# Fitting a minibinder to a DUF4214 domain-containing protein

Target, an Acidobacteriota bacterium DUF4214 domain-containing protein: MKQIGNGVIVNQGNWQQQLEANKVAFSQAFVQRSRFTTAYPTSMAPATFVDQLFTKVGVTPSATDRNTAIGEFNNAADISDVAARGRALRDVAENASLQQQELNRAFVLMQYFGYLRRDPNGGQDTDYTGYDFWLTKLNQFNGNFINAEMVKAFIESSEYRGRF

Starting binder, 63 residues: DDDFSLERFEERLAEMSGLPSSVVREQFRHLRIEPKFYRDVDRRQFNKRAIAFLLAVFRAVVR

Computed backbone of the complex, before any changes:
Amino acid sequence: MKQIGNGVIVNQGNWQQQLEANKVAFSQAFVQRSRFTTAYPTSMAPATFVDQLFTKVGVTPSATDRNTAIGEFNNAADISDVAARGRALRDVAENASLQQQELNRAFVLMQYFGYLRRDPNGGQDTDYTGYDFWLTKLNQFNGNFINAEMVKAFIESSEYRGRF
Amino acid sequence: DDDFSLERFEERLAEMSGLPSSVVREQFRHLRIEPKFYRDVDRRQFNKRAIAFLLAVFRAVVR
Repeated sequence: MKQIGNGVIVNQGNWQQQLEANKVAFSQAFVQRSRFTTAYPTSMAPATFVDQLFTKVGVTPSATDRNTAIGEFNNAADISDVAARGRALRDVAENASLQQQELNRAFVLMQYFGYLRRDPNGGQDTDYTGYDFWLTKLNQFNGNFINAEMVKAFIESSEYRGRF
Repeated sequence: DDDFSLERFEERLAEMSGLPSSVVREQFRHLRIEPKFYRDVDRRQFNKRAIAFLLAVFRAVVR
């Protein structure tokens, strides 16, 4: 039971804790959506469910990663348990190889919408050419955009500087 | 203006993921992705990781 007078962790502006809580709630809601239960019926055996999730997202998991996701069902009352399915979904979605790719994509999208106030195919870029260029550079340097100097080039671009 | 940026972000993310923009907007609300995501360092980190998580999860239900 959370202590009312000592809810500092819950009430602090610590964004990592807030994000964690949001992911838990989101995942439980997401696995209950009809689009999800149509693709992954609640009657699926846990191993089948996990294997199809990894296959669909394009990840070949290690045995440890696979067993961790399947193990989320170990204390569930049955295989349809919303919390267990949500935890398994998170184990798949947060797999290191998948997460790094999606962090790169999220970062590039935020640069376009956060600094240039346009989508990747608007303004001077009439398609996704600029977006694909920066995504390619980021991927070439294994997600280390500091070494790829992506942020520096983006900030120094004539389009960005023209807004200031 | 901030609503404009978030709405365009939602529309483009929906296009990239193959989901309706209304679905993406609902997921942003569930993840508490804030409209002013580019002005606050902590909010940018929060939004980046939330969006990356959302992109990963969307892969499980699209194509």

The site is mostly helical. The binder's third helix runs from target Trp15 and Leu19, past Leu103 and Met110, to Phe26 and Phe30, while its first helix rests near target Phe113 and Asp119. All structures and binding outcomes here come from computation, not experiment.

Each step swaps binder residues in the current lead, the best design so far, and is judged against it.

## Helix 3 and its neighbours

Step 1. What happens with serine in place of Arg32, alanine in place of Asp42 and isoleucine in place of Ala52? The originals respectively graze target Asn22, touch Trp15, and sit against Glu102 and Leu103.

Result: A large predicted loss, with no reliable bound arrangement. Branched isoleucine may crowd a space suited to alanine, though any of the swaps could be responsible.

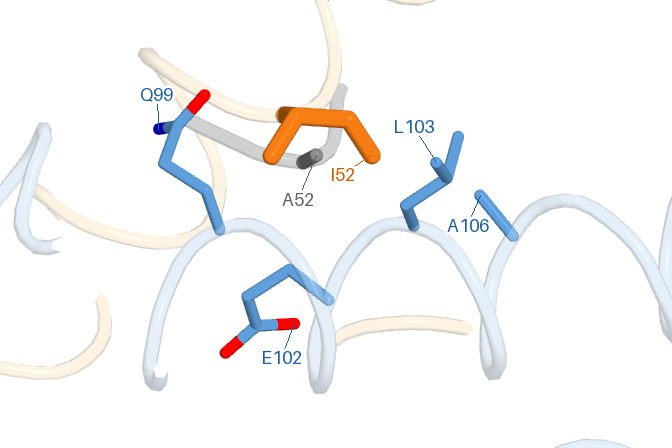
Isoleucine in place of Ala52 near target Glu102, Leu103 and Ala106, with the old side chain gray, the new orange and target residues blue. Throughout, dashed lines are the polar contacts of just the one model drawn; the discussion ignores those that don't recur across predictions.

Step 2. How about serine in place of Gln27, which touches target Phe26, and lysine in place of Arg49, which lies against target Trp15 and Leu19?

Result: Computed binding goes up, and both swaps are kept. Neither new residue makes much contact, but binder Arg44 gains a hydrogen bond to target Tyr115 and binder Met16 reaches target Tyr128. The benefit may be indirect.

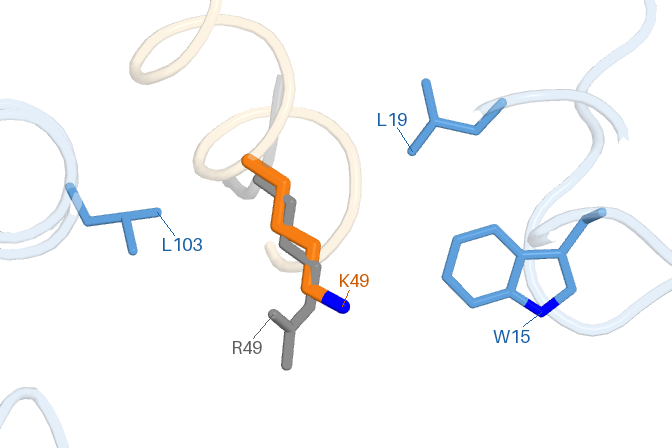
Lysine in place of Arg49, with target Trp15, Leu19 and Leu103.

## The tip of helix 3, and helix 1

Step 3. What comes of leucine in place of Lys48, lysine in place of Arg59 and threonine in place of Ala60? Lys48 touches target Leu103 and Phe107, Arg59 forms a salt bridge with target Glu102, and Ala60's backbone hydrogen-bonds to target Tyr40.

Result: Computed binding holds steady, so the lead stays. Leucine adds target Ala106 and Met110, threonine adds Leu53, and lysine preserves the bridge. Extra contacts need not bring a predicted gain.

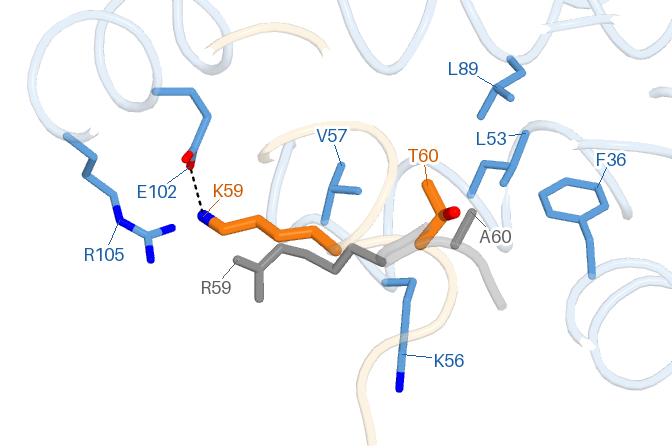
Lysine in place of Arg59 and threonine in place of Ala60, with target Leu53, Val57, Glu102 and Arg105.

Step 4. What about valine in place of His30, tyrosine in place of Leu54 and valine in place of Ala60? His30 and Leu54 both touch target Ile4 and Phe26, and Ala60 bonds to target Tyr40.

Result: Computed binding falls sharply. Val30 loses those contacts, Tyr54 adds a hydrogen bond to the backbone of target Ile4, and Val60 presses against target Phe36, Leu53 and Leu89. Lost packing or crowding could be the cause.

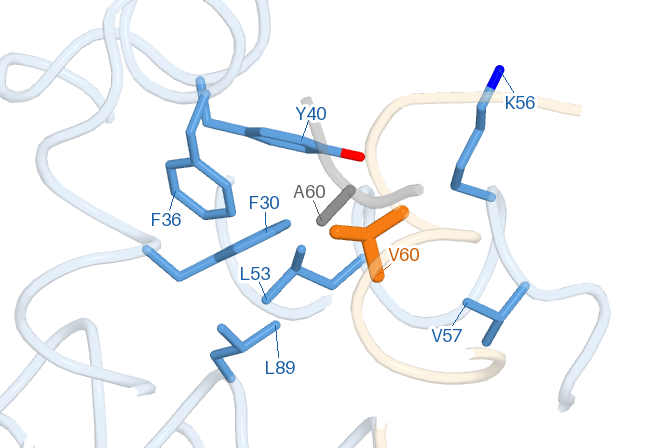
Valine in place of Ala60, with target Phe36, Tyr40, Leu53 and Leu89.

Step 5. How does the binder fare with histidine in place of Arg12, which touches target Leu109 and Phe113, and asparagine in place of Arg59, the partner of target Glu102?

Result: The predicted loss is large, although histidine gains hydrogen bonds to target Asp119 and Tyr128. Asn59 offers Glu102 only a hydrogen bond. Removing positive charge beside two acidic residues may be the cost.

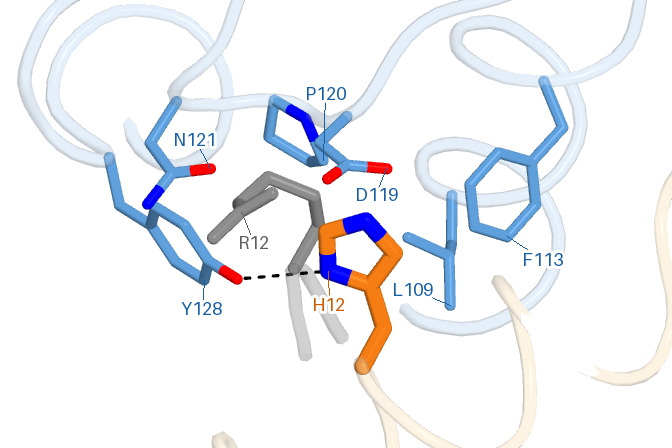
Histidine in place of Arg12, with target Phe113, Asp119 and Tyr128.

Step 6. What follows from lysine in place of Arg12, glutamate in place of Gln45 and arginine in place of Val62? Arg12 lies on target Leu109 and Phe113, Gln45 has no lasting partner, and Val62's backbone bonds to target Lys56.

Result: A predicted gain, making this the current lead. The binder shifts, Glu45 meets target Trp15, Arg62 keeps the backbone bond, and Lys12 has no consistent contact here. The new seating may matter more than any single swap.

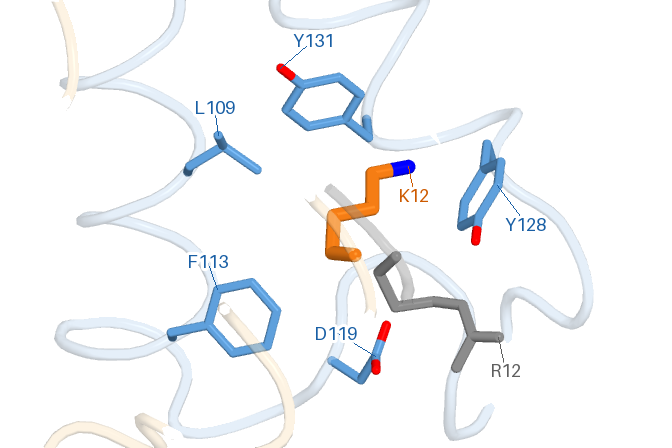
Lysine in place of Arg12, with target Leu109, Phe113 and Asp119.

## Around target Met110 and Trp15

Step 7. What is the effect of glycine in place of Arg39, which sits near the like-charged target Arg117, and phenylalanine in place of Lys48, which touches target Leu103 and Met110?

Result: Computed binding is essentially unchanged, and neither swap is kept. The like-charge pairing disappears, and the ring adds target Ala106 and Phe107. As in step 3, lysine's long carbon chain may already cover this patch adequately.

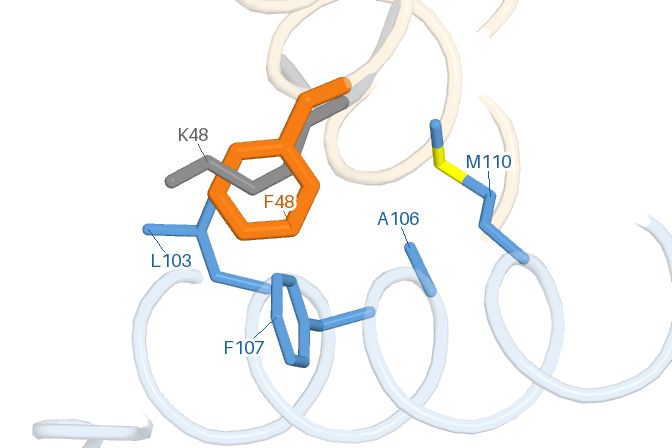
Phenylalanine in place of Lys48, with target Leu103, Ala106, Phe107 and Met110.

Step 8. And tyrosine in place of Phe46, with lysine in place of Arg59? Phe46 touches target Trp15, Gln18 and Leu19, while Arg59 bridges to target Glu102 near Arg105.

Result: Computed binding rises, and both swaps join the lead. Tyrosine stays against Trp15 and Leu19 and hydrogen-bonds to target Asn22, while lysine keeps the bridge. The new hydroxyl is a plausible contributor, though it is not tested alone.

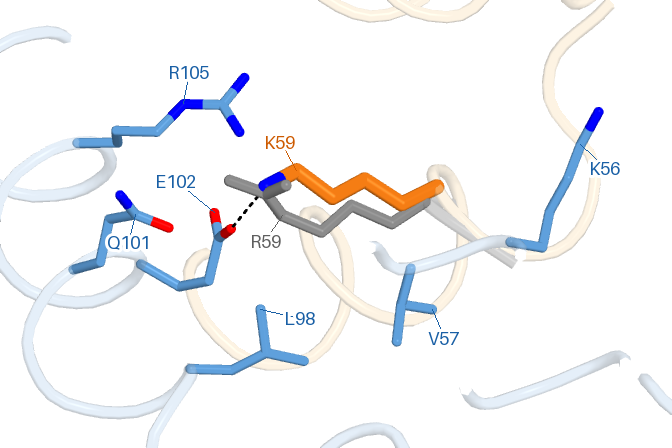
Lysine in place of Arg59, with target Val57, Glu102 and Arg105.

## Around target Phe26 and Asp119

Step 9. What do methionine in place of Ser27, which touches target Phe26, and tyrosine in place of Phe58, which touches target Phe30, bring?

Result: A large predicted loss. Methionine finds no stable partner, and binder Leu19 and Pro20 leave target Arg35. Tyrosine still meets Phe30, so perhaps the added bulk or hydroxyl disturbs the fit.

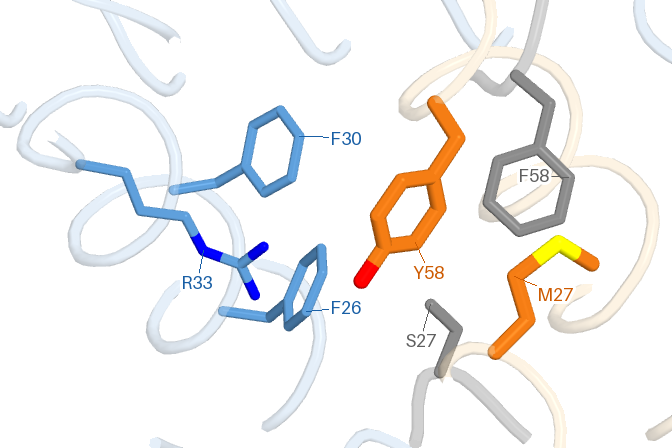
Tyrosine in place of Phe58 and methionine in place of Ser27, with target Phe26, Phe30 and Arg33.

Step 10. What happens with phenylalanine in place of Arg8, methionine in place of Phe37 and lysine in place of Leu54? Arg8 touches target Phe113 and bridges to Asp119, Phe37 covers target Met110 and Gly114, and Leu54 meets target Phe26.

Result: Computed binding drops steeply. The binder moves, Phe8 loses both partners, Met37 retains only Met110, and Lys54 puts a charge against Phe26. The broken bridge and misplaced charge are both plausible causes.

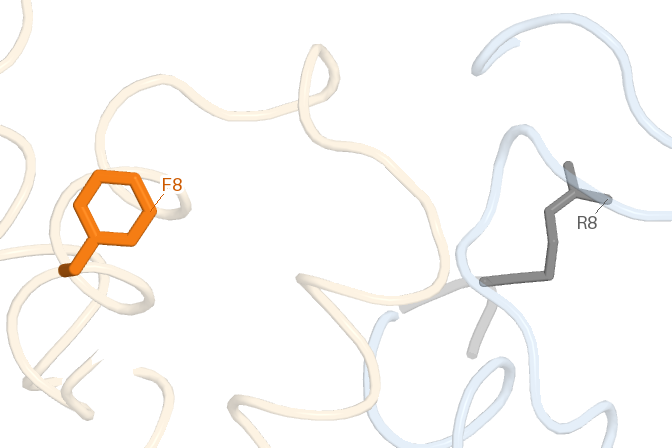
Phenylalanine in place of Arg8, with the old binder overlaid on the new pose and no target residue near enough to draw.

Step 11. How about glutamate in place of Arg8, lysine in place of Leu31 and leucine in place of Ile51? Arg8 pairs with target Asp119, Leu31 touches target Asn22, Lys23 and Phe26, and Ile51 touches target Ala106 and Met110.

Result: The predicted loss is large. The binder repositions, Glu8 and Lys31 make no lasting contacts, and Leu51 keeps only Met110. Asp119 may repel glutamate, while lysine probably suits leucine's spot poorly.

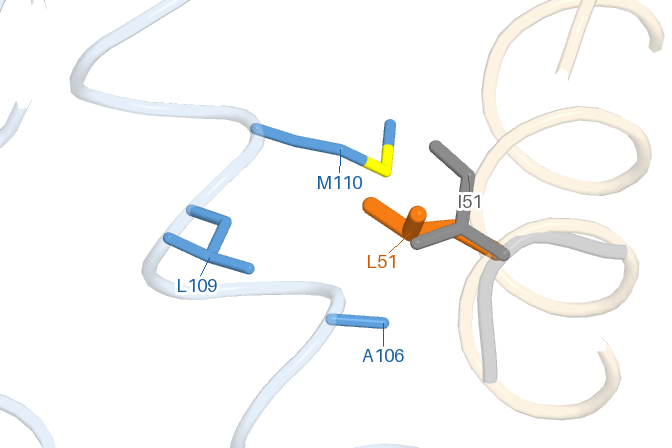
Leucine in place of Ile51, with target Ala106, Leu109 and Met110.

## The central face and its rim

Step 12. What comes of glutamine in place of Arg44, which now only brushes target Met110, and glycine in place of Ala60, which bonds to target Tyr40?

Result: Computed binding stays level, and the lead stands. Glutamine is similarly peripheral, and glycine keeps the bond, which needs only the backbone.

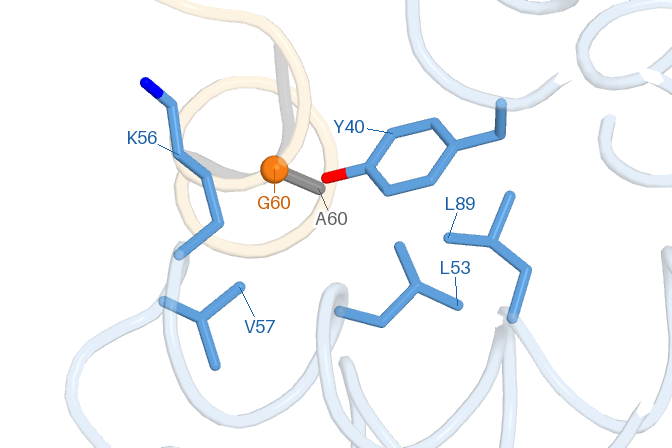
Glycine in place of Ala60, with target Tyr40, Leu53 and Lys56.

Step 13. What about glutamate in place of Ser5, leucine in place of Tyr46 and tyrosine in place of Leu54? Ser5 grazes target Phe113 and Arg117, Tyr46 touches target Trp15 and Leu19 and bonds to Asn22, and Leu54 meets target Phe26.

Result: Computed binding goes far down. Leu46 keeps the packing but loses the hydrogen bond, while Glu5 and Tyr54 lack steady partners. Every replacement of Leu54 has accompanied a large predicted loss, suggesting leucine fits well, though other swaps always came along.

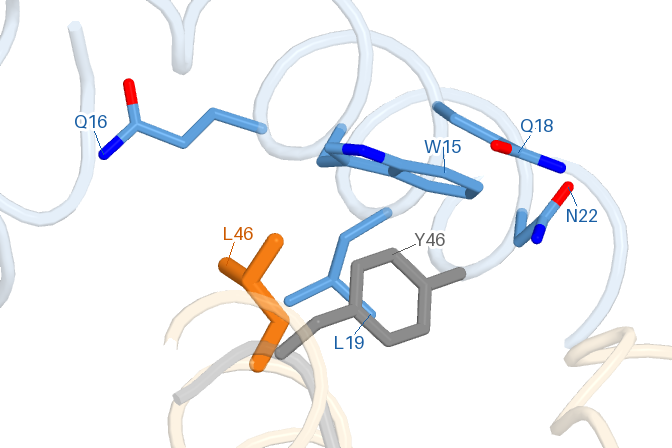
Leucine in place of Tyr46, with target Trp15, Leu19 and Asn22.

Step 14. How do tyrosine in place of Phe37 and leucine in place of Phe53 fare? Phe37 covers target Met110 and Gly114, and Phe53 nestles among target Lys23, Phe26, Arg90, Ala93 and Glu94.

Result: No appreciable change is predicted, and neither is kept. Tyr37 loses its contacts, while Leu53 retains Lys23, Phe26 and Glu94. A sizeable hydrophobic side chain seems enough for this pocket.

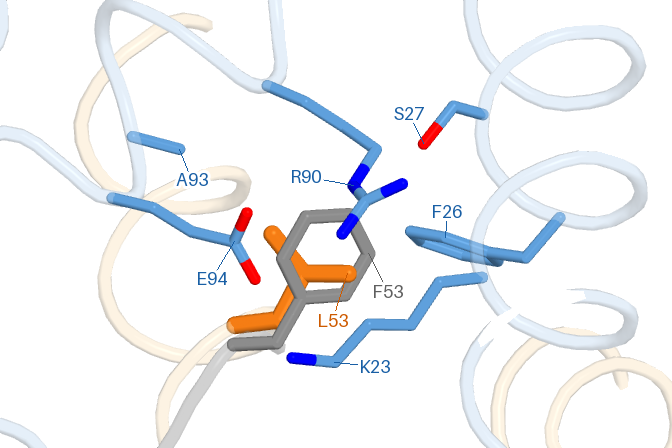
Leucine in place of Phe53, with target Lys23, Phe26, Ala93 and Glu94.

Step 15. What is the effect of alanine in place of Asp2, which skims target Arg117, and glutamine in place of Glu26, which bridges to target Arg33?

Result: Computed binding is about the same, so the lead stays. Ala2 still skims Arg117, and Gln26 only grazes Arg33, suggesting that this salt bridge contributes little.

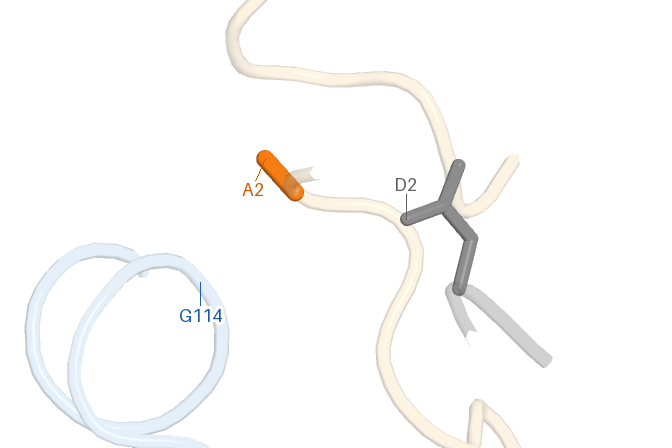
Alanine in place of Asp2 near target Gly114, with the old binder overlaid on the new pose.

Step 16. What happens with threonine in place of Phe53, in the pocket by target Phe26 and Ala93, and glycine in place of Ala60, beside target Tyr40?

Result: A large predicted loss, with no dependable placement of the binder. Glycine was tolerated in step 12, so suspicion falls on threonine, probably too small and polar for the pocket.

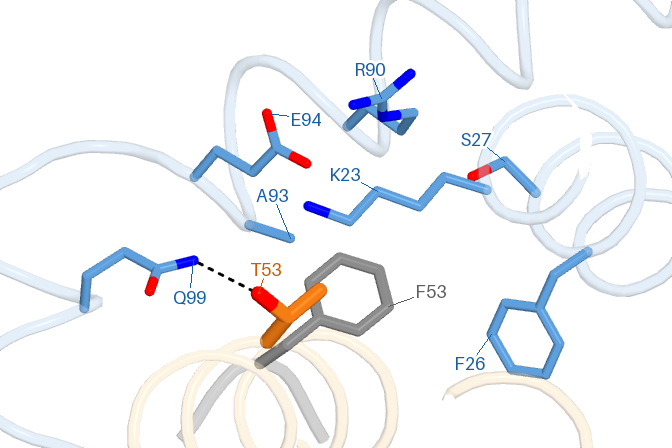
Threonine in place of Phe53, with target Lys23, Phe26, Arg90, Ala93 and Glu94.

## What this target wants

The best design is the lead from step 8, which also carries the swaps from steps 2 and 6. Its computed binding is far above the start's, and its interface is predicted with confidence.

Final binder: DDDFSLERFEEKLAEMSGLPSSVVRESFRHLRIEPKFYRDVDRREYNKKAIAFLLAVFKAVRR

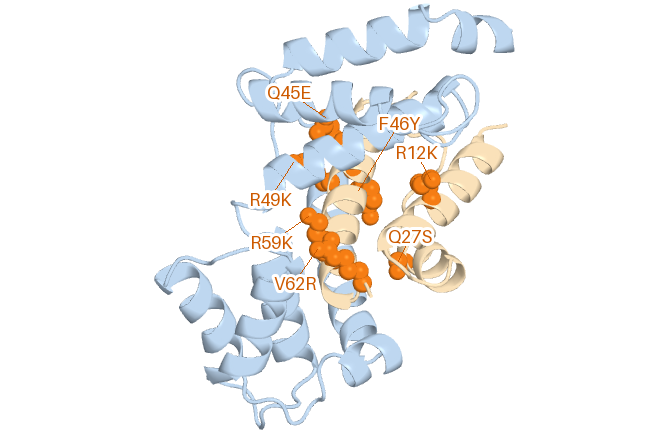
The final complex, with the target pale blue, the binder pale orange and side chains that differ from the start as orange spheres.

The predictions favor a hydrophobic face on the binder's third helix: phenylalanine or leucine at 53, Leu54 against target Phe26, Phe58 against target Phe30, and Ile51 and a small Ala52 near target Ala106 and Leu103. Binder Leu31 adds packing beside target Phe26.

Around that face, they favor Tyr46 reaching target Asn22, positive side chains at 8 and 12 near target Asp119, and another at 59 for target Glu102. Binder positions 2, 26, 39, 44 and 48 appear more forgiving.

They argue against removing those positive charges, putting a small polar residue at 53, placing lysine at 31 or 54, or substituting tyrosine at 54 or 58. Because the swaps came in groups, each preference remains an inference.